# Mutating a minibinder against MobB

The chemical problem at this site was mixed: polar strand backbone needed hydrogen-bond partners, right beside greasy side chains and charged groups. The target was molybdopterin-guanine dinucleotide biosynthesis protein B (MobB) from Halobacillus. Every structure and outcome here was computed, and none was measured.

Target sequence: MAHPPIFQVVGYKKSGKTSTLEKLIHYGDQLGDRVAVVKHHGHTTPLDEAHRLNDSARLHENGAFITSVTGADEVQMQMKSSLSLEKMVKWYSFLEPDLILVEGYKKATYPKAVIIKKNEDLELLDLDNIQVVLTWEDNILITRPVPVYSIHHWTENIEELYSIIKGDHHSE

Starting binder: MSRRERREERIRKLEEEVAKLFEKAAEKAAEAGIDSDESVTMRLRGRISLEIIERFLEMLVGIIKEIIEELEEKIEEKKKS

In silico complex, binder last:
């Protein structure tokens, strides 16, 4: 059975990875897609408090080790774990999402967008399977034969970018 | 019982199992001496039906059991050193 499309957003700290993902999630939700997200944290951060306060939300937690929340528009889990991205993606198939988005995980080889904030970030262009580049400044030269968008204006092309993300240009 | 009522009962049973497994995982993590602050967040955004909630809880059970197995292996490794 085919798995849902998997797409990464990669960039260094404070490059706009999270903001980019949230805009993609919002767009997918508007289309009626269920969008799954995986994120690894180098150190534990609290779950999004806004979802904990929804009228229909249910919170499950055990101290600092595992927390989960279920609500009308989202389910979440955060846990201290070193499970591989591959295992997490396999578990996600249980939920039958329309799309799996991955924040970071630079060593993984799924199709990805790379965010370039400054010239030092250009080393990220050596990563495998780059489909799109987002740049902070127009004067950063991108020599890869892939679409390049401004991180400040890319939502003007969100339909095109979302189509790339869901793999409409590449069958599986 | 209706199909909805049967699903709601399965969800309640899964929630109980998840709570027990959360406790067990926390106990095993303490026993293993885990001092890493690394974590993983998993989210699914969209319309969440009772079917999706049931599947999410089944997924949690599976994930937590895998974590417990990994922790038990680490505990056994410490005993050999």
């Amino acid at each position: 059975m085919a798995h849902p499309p998997i797409f990464q957003v990669v960039g260094y700290k404070k490059s706009g990875k999270t903001s980019t993902l949230e805009k993609l999630i919002h767009y997918g939700d508007q289309l009626g897609d269920r969008v799954a997200v995986v994120k690894h944290h180098g150190h534990t951060t609290p779950l999004d408090e806004a979802h904990r306060l929804n009228d229909s939300a249910r919170l499950h937690e055990n101290g600092a080790f595992i927390t989960s929340v279920t609500g009308a528009d989202e389910v979440q889990m955060q846990m201290k774990s070193s499970l591989s991205l591959e295992k997490m993606v396999k578990w996600y198939s249980f939920l039958e999402p329309d799309l799996i988005l991955v924040e970071g995980y630079k060593k993984a080889t799924y199709p990805k967008a790379v965010i370039i904030k400054k010239n030092e970030d250009l080393e990220l262009l050596d990563l495998d399977n780059i489909q799109v580049v987002l740049t902070w400044e127009d004067n950063i030269l991108i020599t890869r034969p892939v679409p390049v968008y401004s991180i400040h204006h890319w939502t003007e092309n969100i339909e095109e970018l979302y189509s790339i993300i869901k793999g409409d240009h590449h069958s599986e | 019982m209706s199909r909805r009522e049967r699903r709601e009962e399965r969800i309640r049973k899964l929630e109980e199992e998840v709570a027990k497994l959360f406790e067990k995982a926390a106990e095993k993590a303490a026993e293993a001496g885990i001092d890493s602050d690394e974590s993983v967040t998993m989210r699914l955004r969209g319309r969440i039906s009772l079917e999706i909630i049931e599947r999410f809880l089944e997924m949690l059970v599976g994930i937590i059991k895998e974590i417990i197995e990994e922790l038990e292996e680490k505990i056994e490794e410490k005993k050999k050193s």

As modelled, the 81-residue binder threaded a strand between target strands and set its helices alongside. Each trial was made from, and compared with, the best design so far, called the baseline.

## Trial 1: F56W

F56W ranked better and became the baseline. In the binder's second helix, Phe56 had touched target Ser68, Thr70, Val75, Gln76 and Leu95. Tryptophan kept the last three and traded the small polar residues for Met77. The larger ring probably filled this hydrophobic patch more completely.

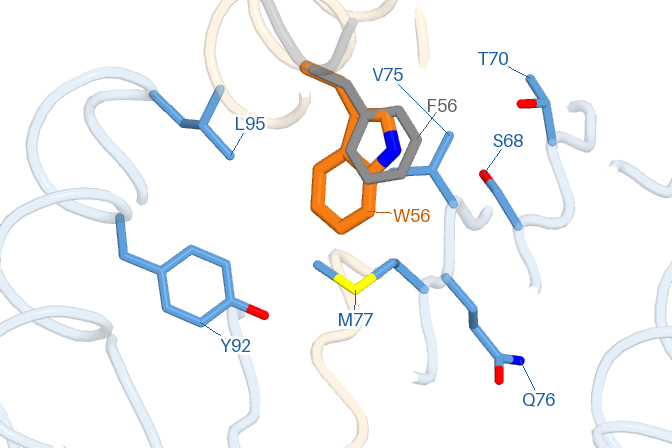
F56W near target Val75, Gln76, Met77 and Leu95, with the old side chain gray, the new one orange and the target's residues blue. These views use one predicted model apiece and draw its polar contacts as dashes; some don't hold up in repeat predictions, and the text doesn't count them.

## Trial 2: V40L+M42L+M59Y

With V40L+M42L+M59Y, predicted affinity decreased sharply, and the mutations were dropped. Binder strand residues Val40 and Met42 had shared target Met88, while helix residue Met59 lay against target Trp91, Tyr92 and Leu95. No reliable binding mode emerged afterward. Reshaping so much nonpolar surface may have spoiled the fit, but no single mutation could be blamed.

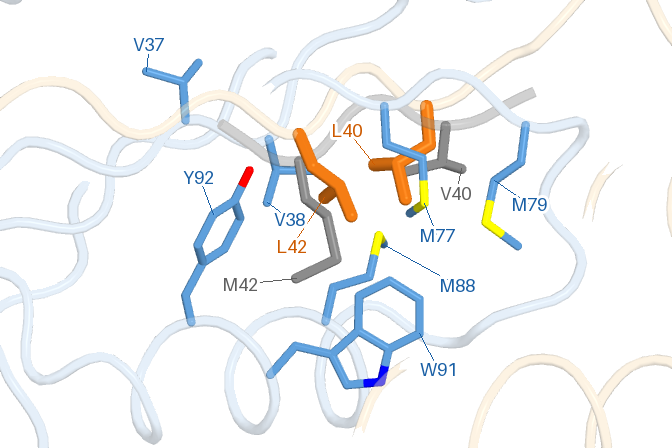
V40L and M42L near target Met77, Met79, Met88 and Tyr92.

## Trial 3: D37N

D37N ranked about the same and was not kept. Asp37, in the loop before the binder's strand, had hydrogen bonded to target Thr44 through side chain and backbone. Asparagine only rested against target His43, suggesting that those bonds contributed little.

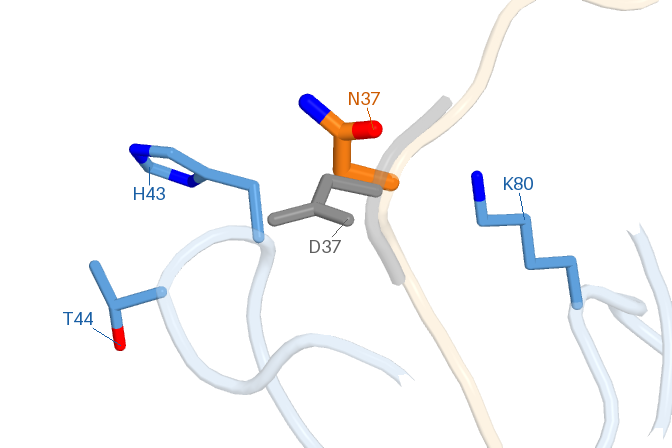
D37N beside target His43 and Thr44.

## Trial 4: M42V

The M42V design was expected to be a much weaker binder, so methionine stayed. Valine preserved the binder strand's backbone bond to target Met77 and still touched Tyr92, but lost side-chain contact with Met77 and Met88. The short, branched residue probably left a gap that flexible methionine had filled.

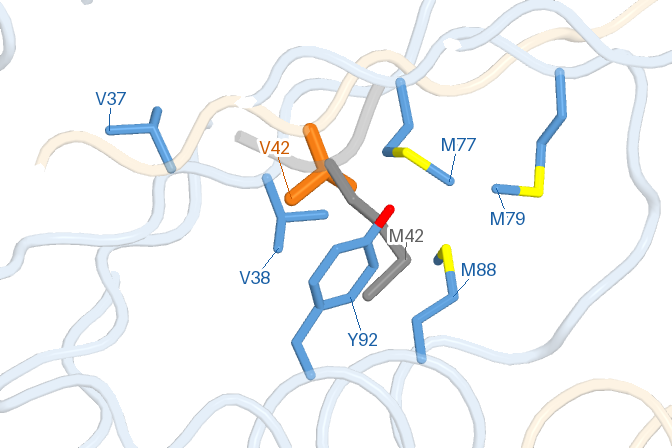
M42V among target Met77, Met88 and Tyr92.

## Trial 5: A29N

A29N was predicted to be very harmful and was discarded. Ala29, in the binder's first helix, had sat against target Phe65, whereas asparagine found no consistent partner. Some bonds from binder Asp37 to target Thr44 also disappeared. A larger, polar amide likely fitted poorly where a methyl group had met the ring.

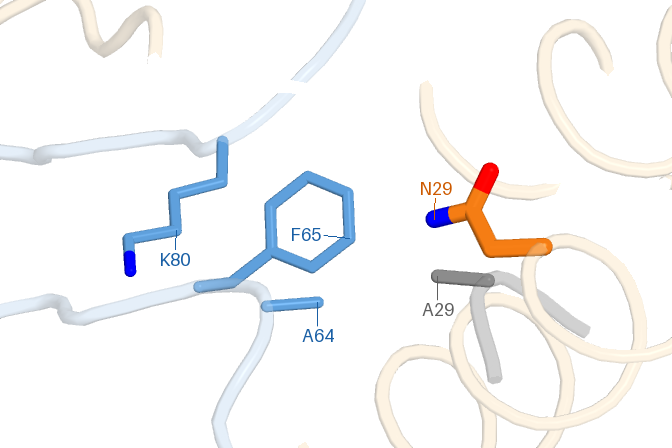
A29N beside target Ala64 and Phe65.

## Trial 6: L44Q

L44Q ranked far worse, leaving the baseline in place. On the binder's strand, Leu44 had nestled against target Arg34, Ala36 and Val75. Glutamine retained backbone bonding but lost that packing, and neighboring binder Arg45 lost salt bridges to target Asp29 and Asp73. Putting an amide in this largely nonpolar spot was probably costly.

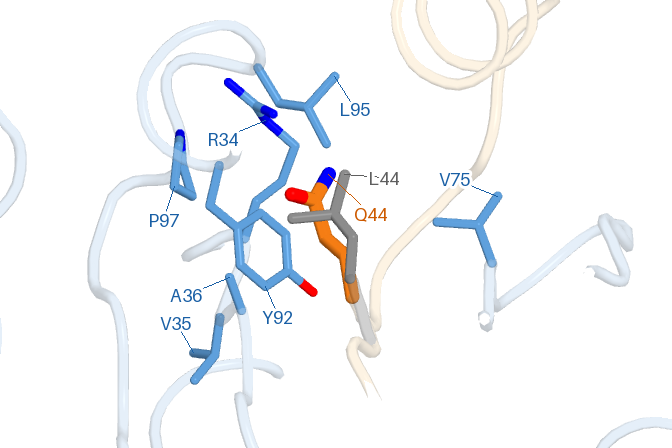
L44Q near target Arg34, Ala36 and Val75.

## Trial 7: S39A

S39A left predicted affinity essentially unchanged and was not adopted. Like serine, alanine at this binder strand position paired with the backbone of target His41 and touched Gln78, and it added contact with Thr44. The hydroxyl appeared dispensable.

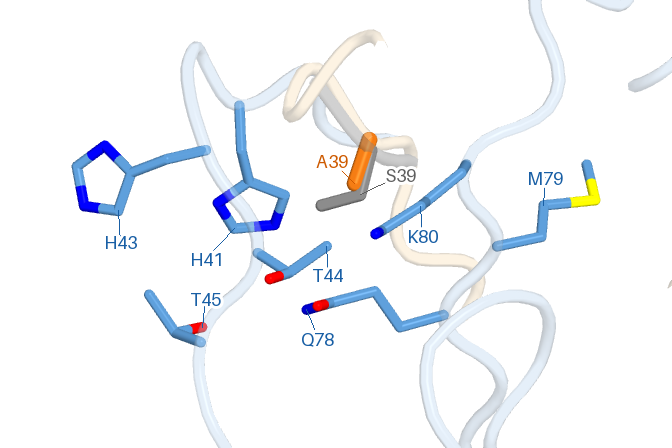
S39A near target His41, Thr44 and Gln78.

## Trial 8: F22E+D37E+I63A

Under F22E+D37E+I63A, predicted affinity increased, and this design became the baseline, with Trp56 carried along. In the binder's first helix, Glu22 still touched target Ile66 and hydrogen bonded to Ser68, which phenylalanine had merely contacted. Binder Glu37 kept only a backbone bond to target Thr44. In the second helix, Ala63 retained target Trp91 but gave up Met77, Met79 and Leu83.

Meanwhile, binder Val40 gained target Leu83, and binder Met42 gained Trp91. The new hydrogen bond or this repacking may have helped, but the trial could not separate the mutations' effects.

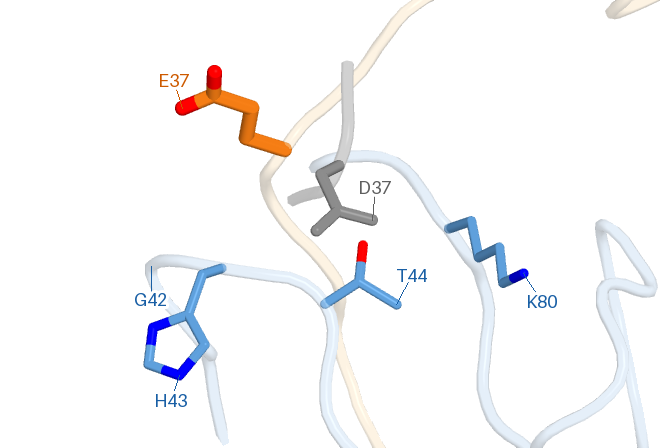
D37E near target Gly42, His43 and Thr44.

## Trial 9: E37A

E37A was predicted to be harmless, but without a gain it was not kept. The binder loop lost its backbone bond to target Thr44, and alanine only grazed target His41, Gly42 and His43. As with D37N, this position seemed to need no negative charge.

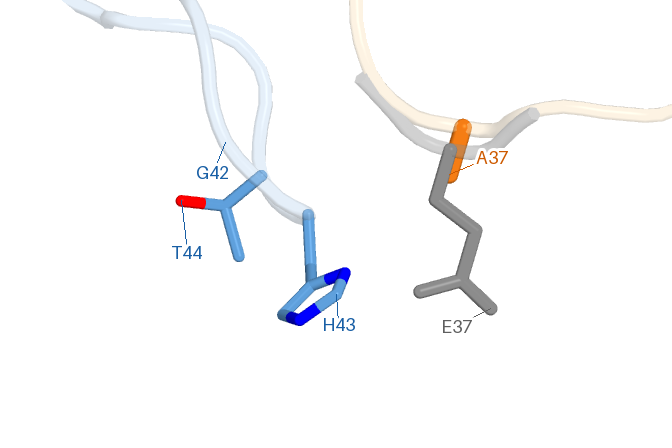
E37A beside target Gly42, His43 and Thr44.

## Trial 10: I48M

I48M ranked level with the baseline, which stayed. Ile48, in the loop after the binder's strand, had leaned on target Asp73 and Glu74, while methionine touched Ala72, Asp73 and Val75. Either aliphatic side chain apparently covered this turn adequately.

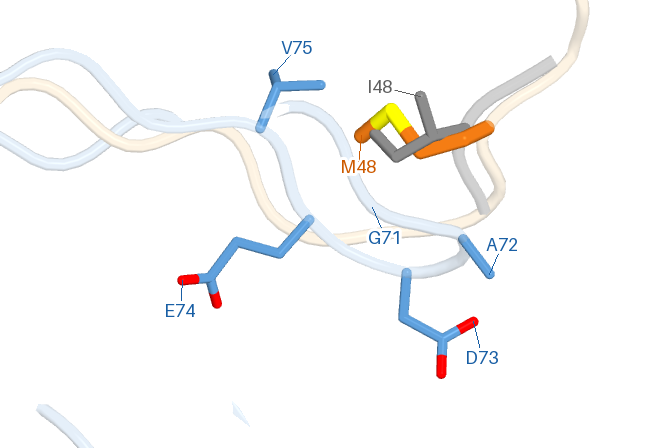
I48M against target Ala72, Asp73, Glu74 and Val75.

## Trial 11: V40T+R43E+I48M

V40T+R43E+I48M made no appreciable difference to predicted affinity and was set aside. Binder Thr40 added hydrogen bonds to the backbone of target Ser81 and Leu83, and binder Met48 spread across the target's turn.

Reversing the charge at binder strand position 43 exchanged salt bridges to target Glu22 and Glu74 for one to Lys39, and left a like charge near Glu74. Binder Arg45 picked up target Glu22 while releasing Asp29. With both charges available nearby, the swaps may have offset each other.

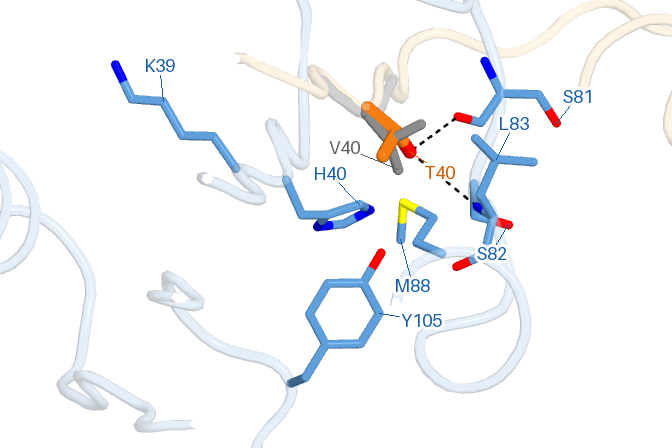
V40T near target Ser81, Leu83 and Met88.

## Trial 12: I48Y

For I48Y, the ranking was far worse, so isoleucine stayed. Tyrosine kept target Asp73 and Glu74 and added both packing and a hydrogen bond with Val75. However, binder Trp56 lost target Met77, and binder Ile67 lost Leu83. The local contacts did not explain the drop, though a rigid ring may have displaced the second helix where methionine could flex.

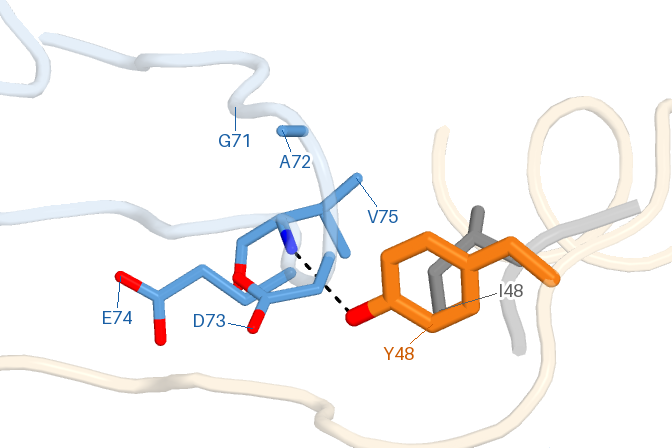
I48Y near target Asp73, Glu74 and Val75.

## Trial 13: V40T

Alone, V40T was predicted to be neutral and was not retained. Threonine, close to valine in shape, preserved the binder strand's packing against target Leu83 and Met88 and bonded to the backbone of Ser81 and Leu83. Those bonds may only have repaid the cost of taking a hydroxyl out of water.

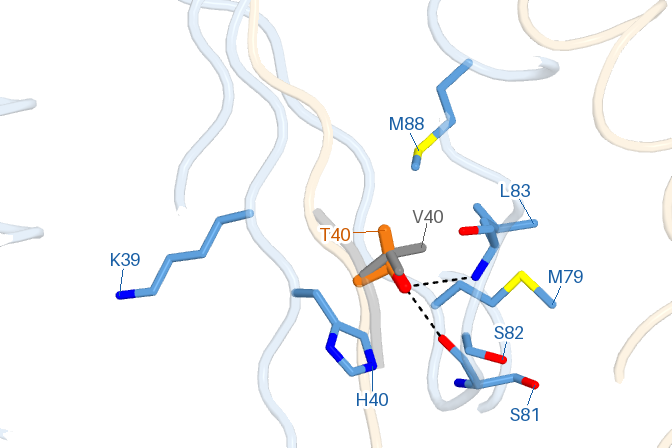
V40T among target Met79, Ser81, Leu83 and Met88.

## Trial 14: E22D+R47L+I52V

E22D+R47L+I52V was expected to give a weaker binder and was rejected. The shorter binder Asp22 lost target Ser68, bonding instead to His60 and the backbone of Ala64, Phe65 and Ile66. Binder Leu47, in the loop, and Val52, in the second helix, barely reached target Arg34, which both predecessors had engaged. A shifted first helix or a looser hold on Arg34 could have been responsible.

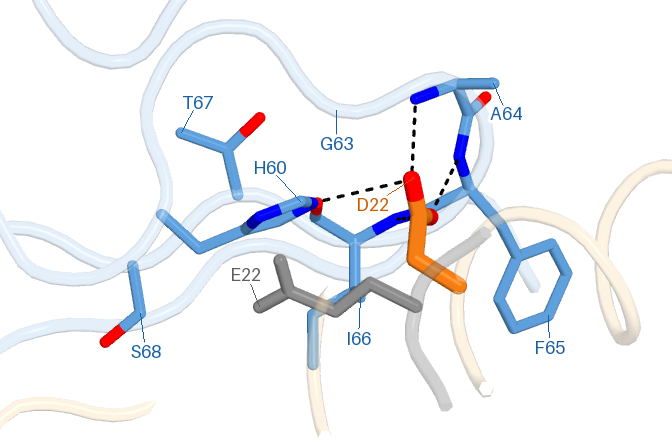
E22D near target His60, Ala64, Phe65, Ile66 and Ser68.

## Trial 15: E22K+T41S+A63F

E22K+T41S+A63F ranked worse and was not carried forward. Binder Lys22 still met target Ile66 and Ser68, and strand residue Ser41 kept threonine's bonds to target Lys39 and His41. Binder Phe63 reached beyond target Trp91 to Met77, Met79 and Leu83, while binder Met59 lost target Tyr92 and binder Ile67 lost Trp91. Crowding by the ring was plausible, but the charge reversal or the missing methyl could also have mattered.

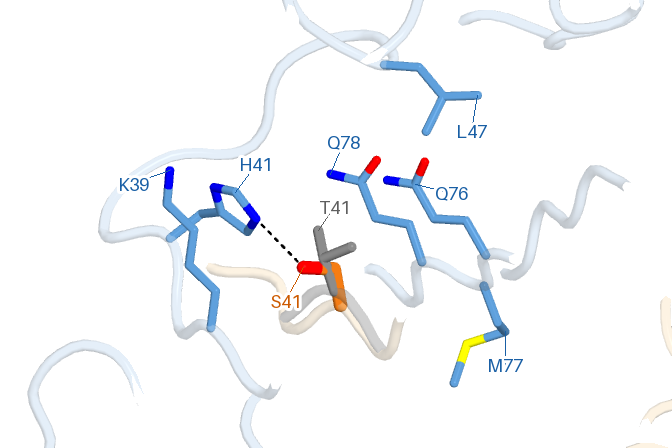
T41S near target Lys39 and His41.

## Trial 16: R47L

On its own, R47L ranked about the same, and the baseline stood. Arg47 in the binder's loop had bonded to target Arg34 only through its backbone, and leucine hardly touched that residue. The arginine side chain seemed unnecessary, which pointed to E22D, I52V or the combination as the problem in trial 14.

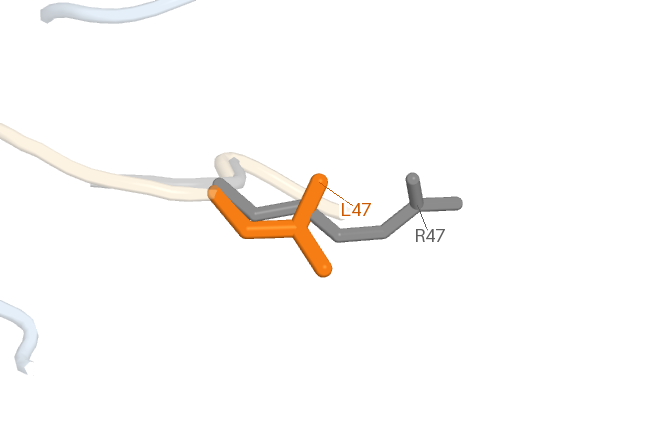
R47L, with no target residue close enough to be drawn.

## What this target wants

The best design came from trial 8 and carried F22E+D37E+F56W+I63A. It ranked far better than the start, with a confidently predicted interface.

Final binder: MSRRERREERIRKLEEEVAKLEEKAAEKAAEAGIDSEESVTMRLRGRISLEIIERWLEMLVGAIKEIIEELEEKIEEKKKS

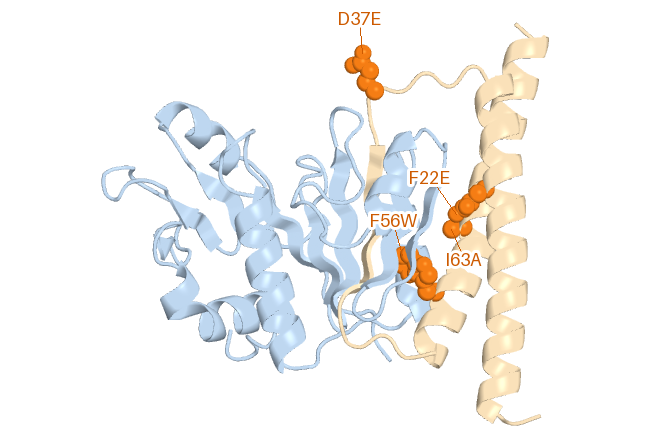
The final complex, with the target pale blue, the binder pale orange and side chains that differ from the start as orange spheres.

The predictions favored a binder strand, residues 39 to 45, paired with target backbone on both sides and anchored by well-fitted hydrophobic side chains. Binder position 42 suited a long, flexible methionine reaching target Met77, Met88 and Tyr92, and position 44 suited leucine against Ala36 and Val75. In the binder's helices, tryptophan was preferred at 56, beside target Met77 and Leu95, and small alanine at 29, against Phe65. Binder Glu22 and Ala63 were supported only as part of a combination.

Binder positions 37, 39 and 47 tolerated the substitutions tried, 40 accepted valine or threonine, and 48 accepted isoleucine or methionine. The predictions argued against shortening Met42 to valine, placing amides at 29 or 44, and putting tyrosine at 48. Extra hydrogen bonds alone did not reliably raise predicted affinity, so the hydrophobic fit deserved protection first.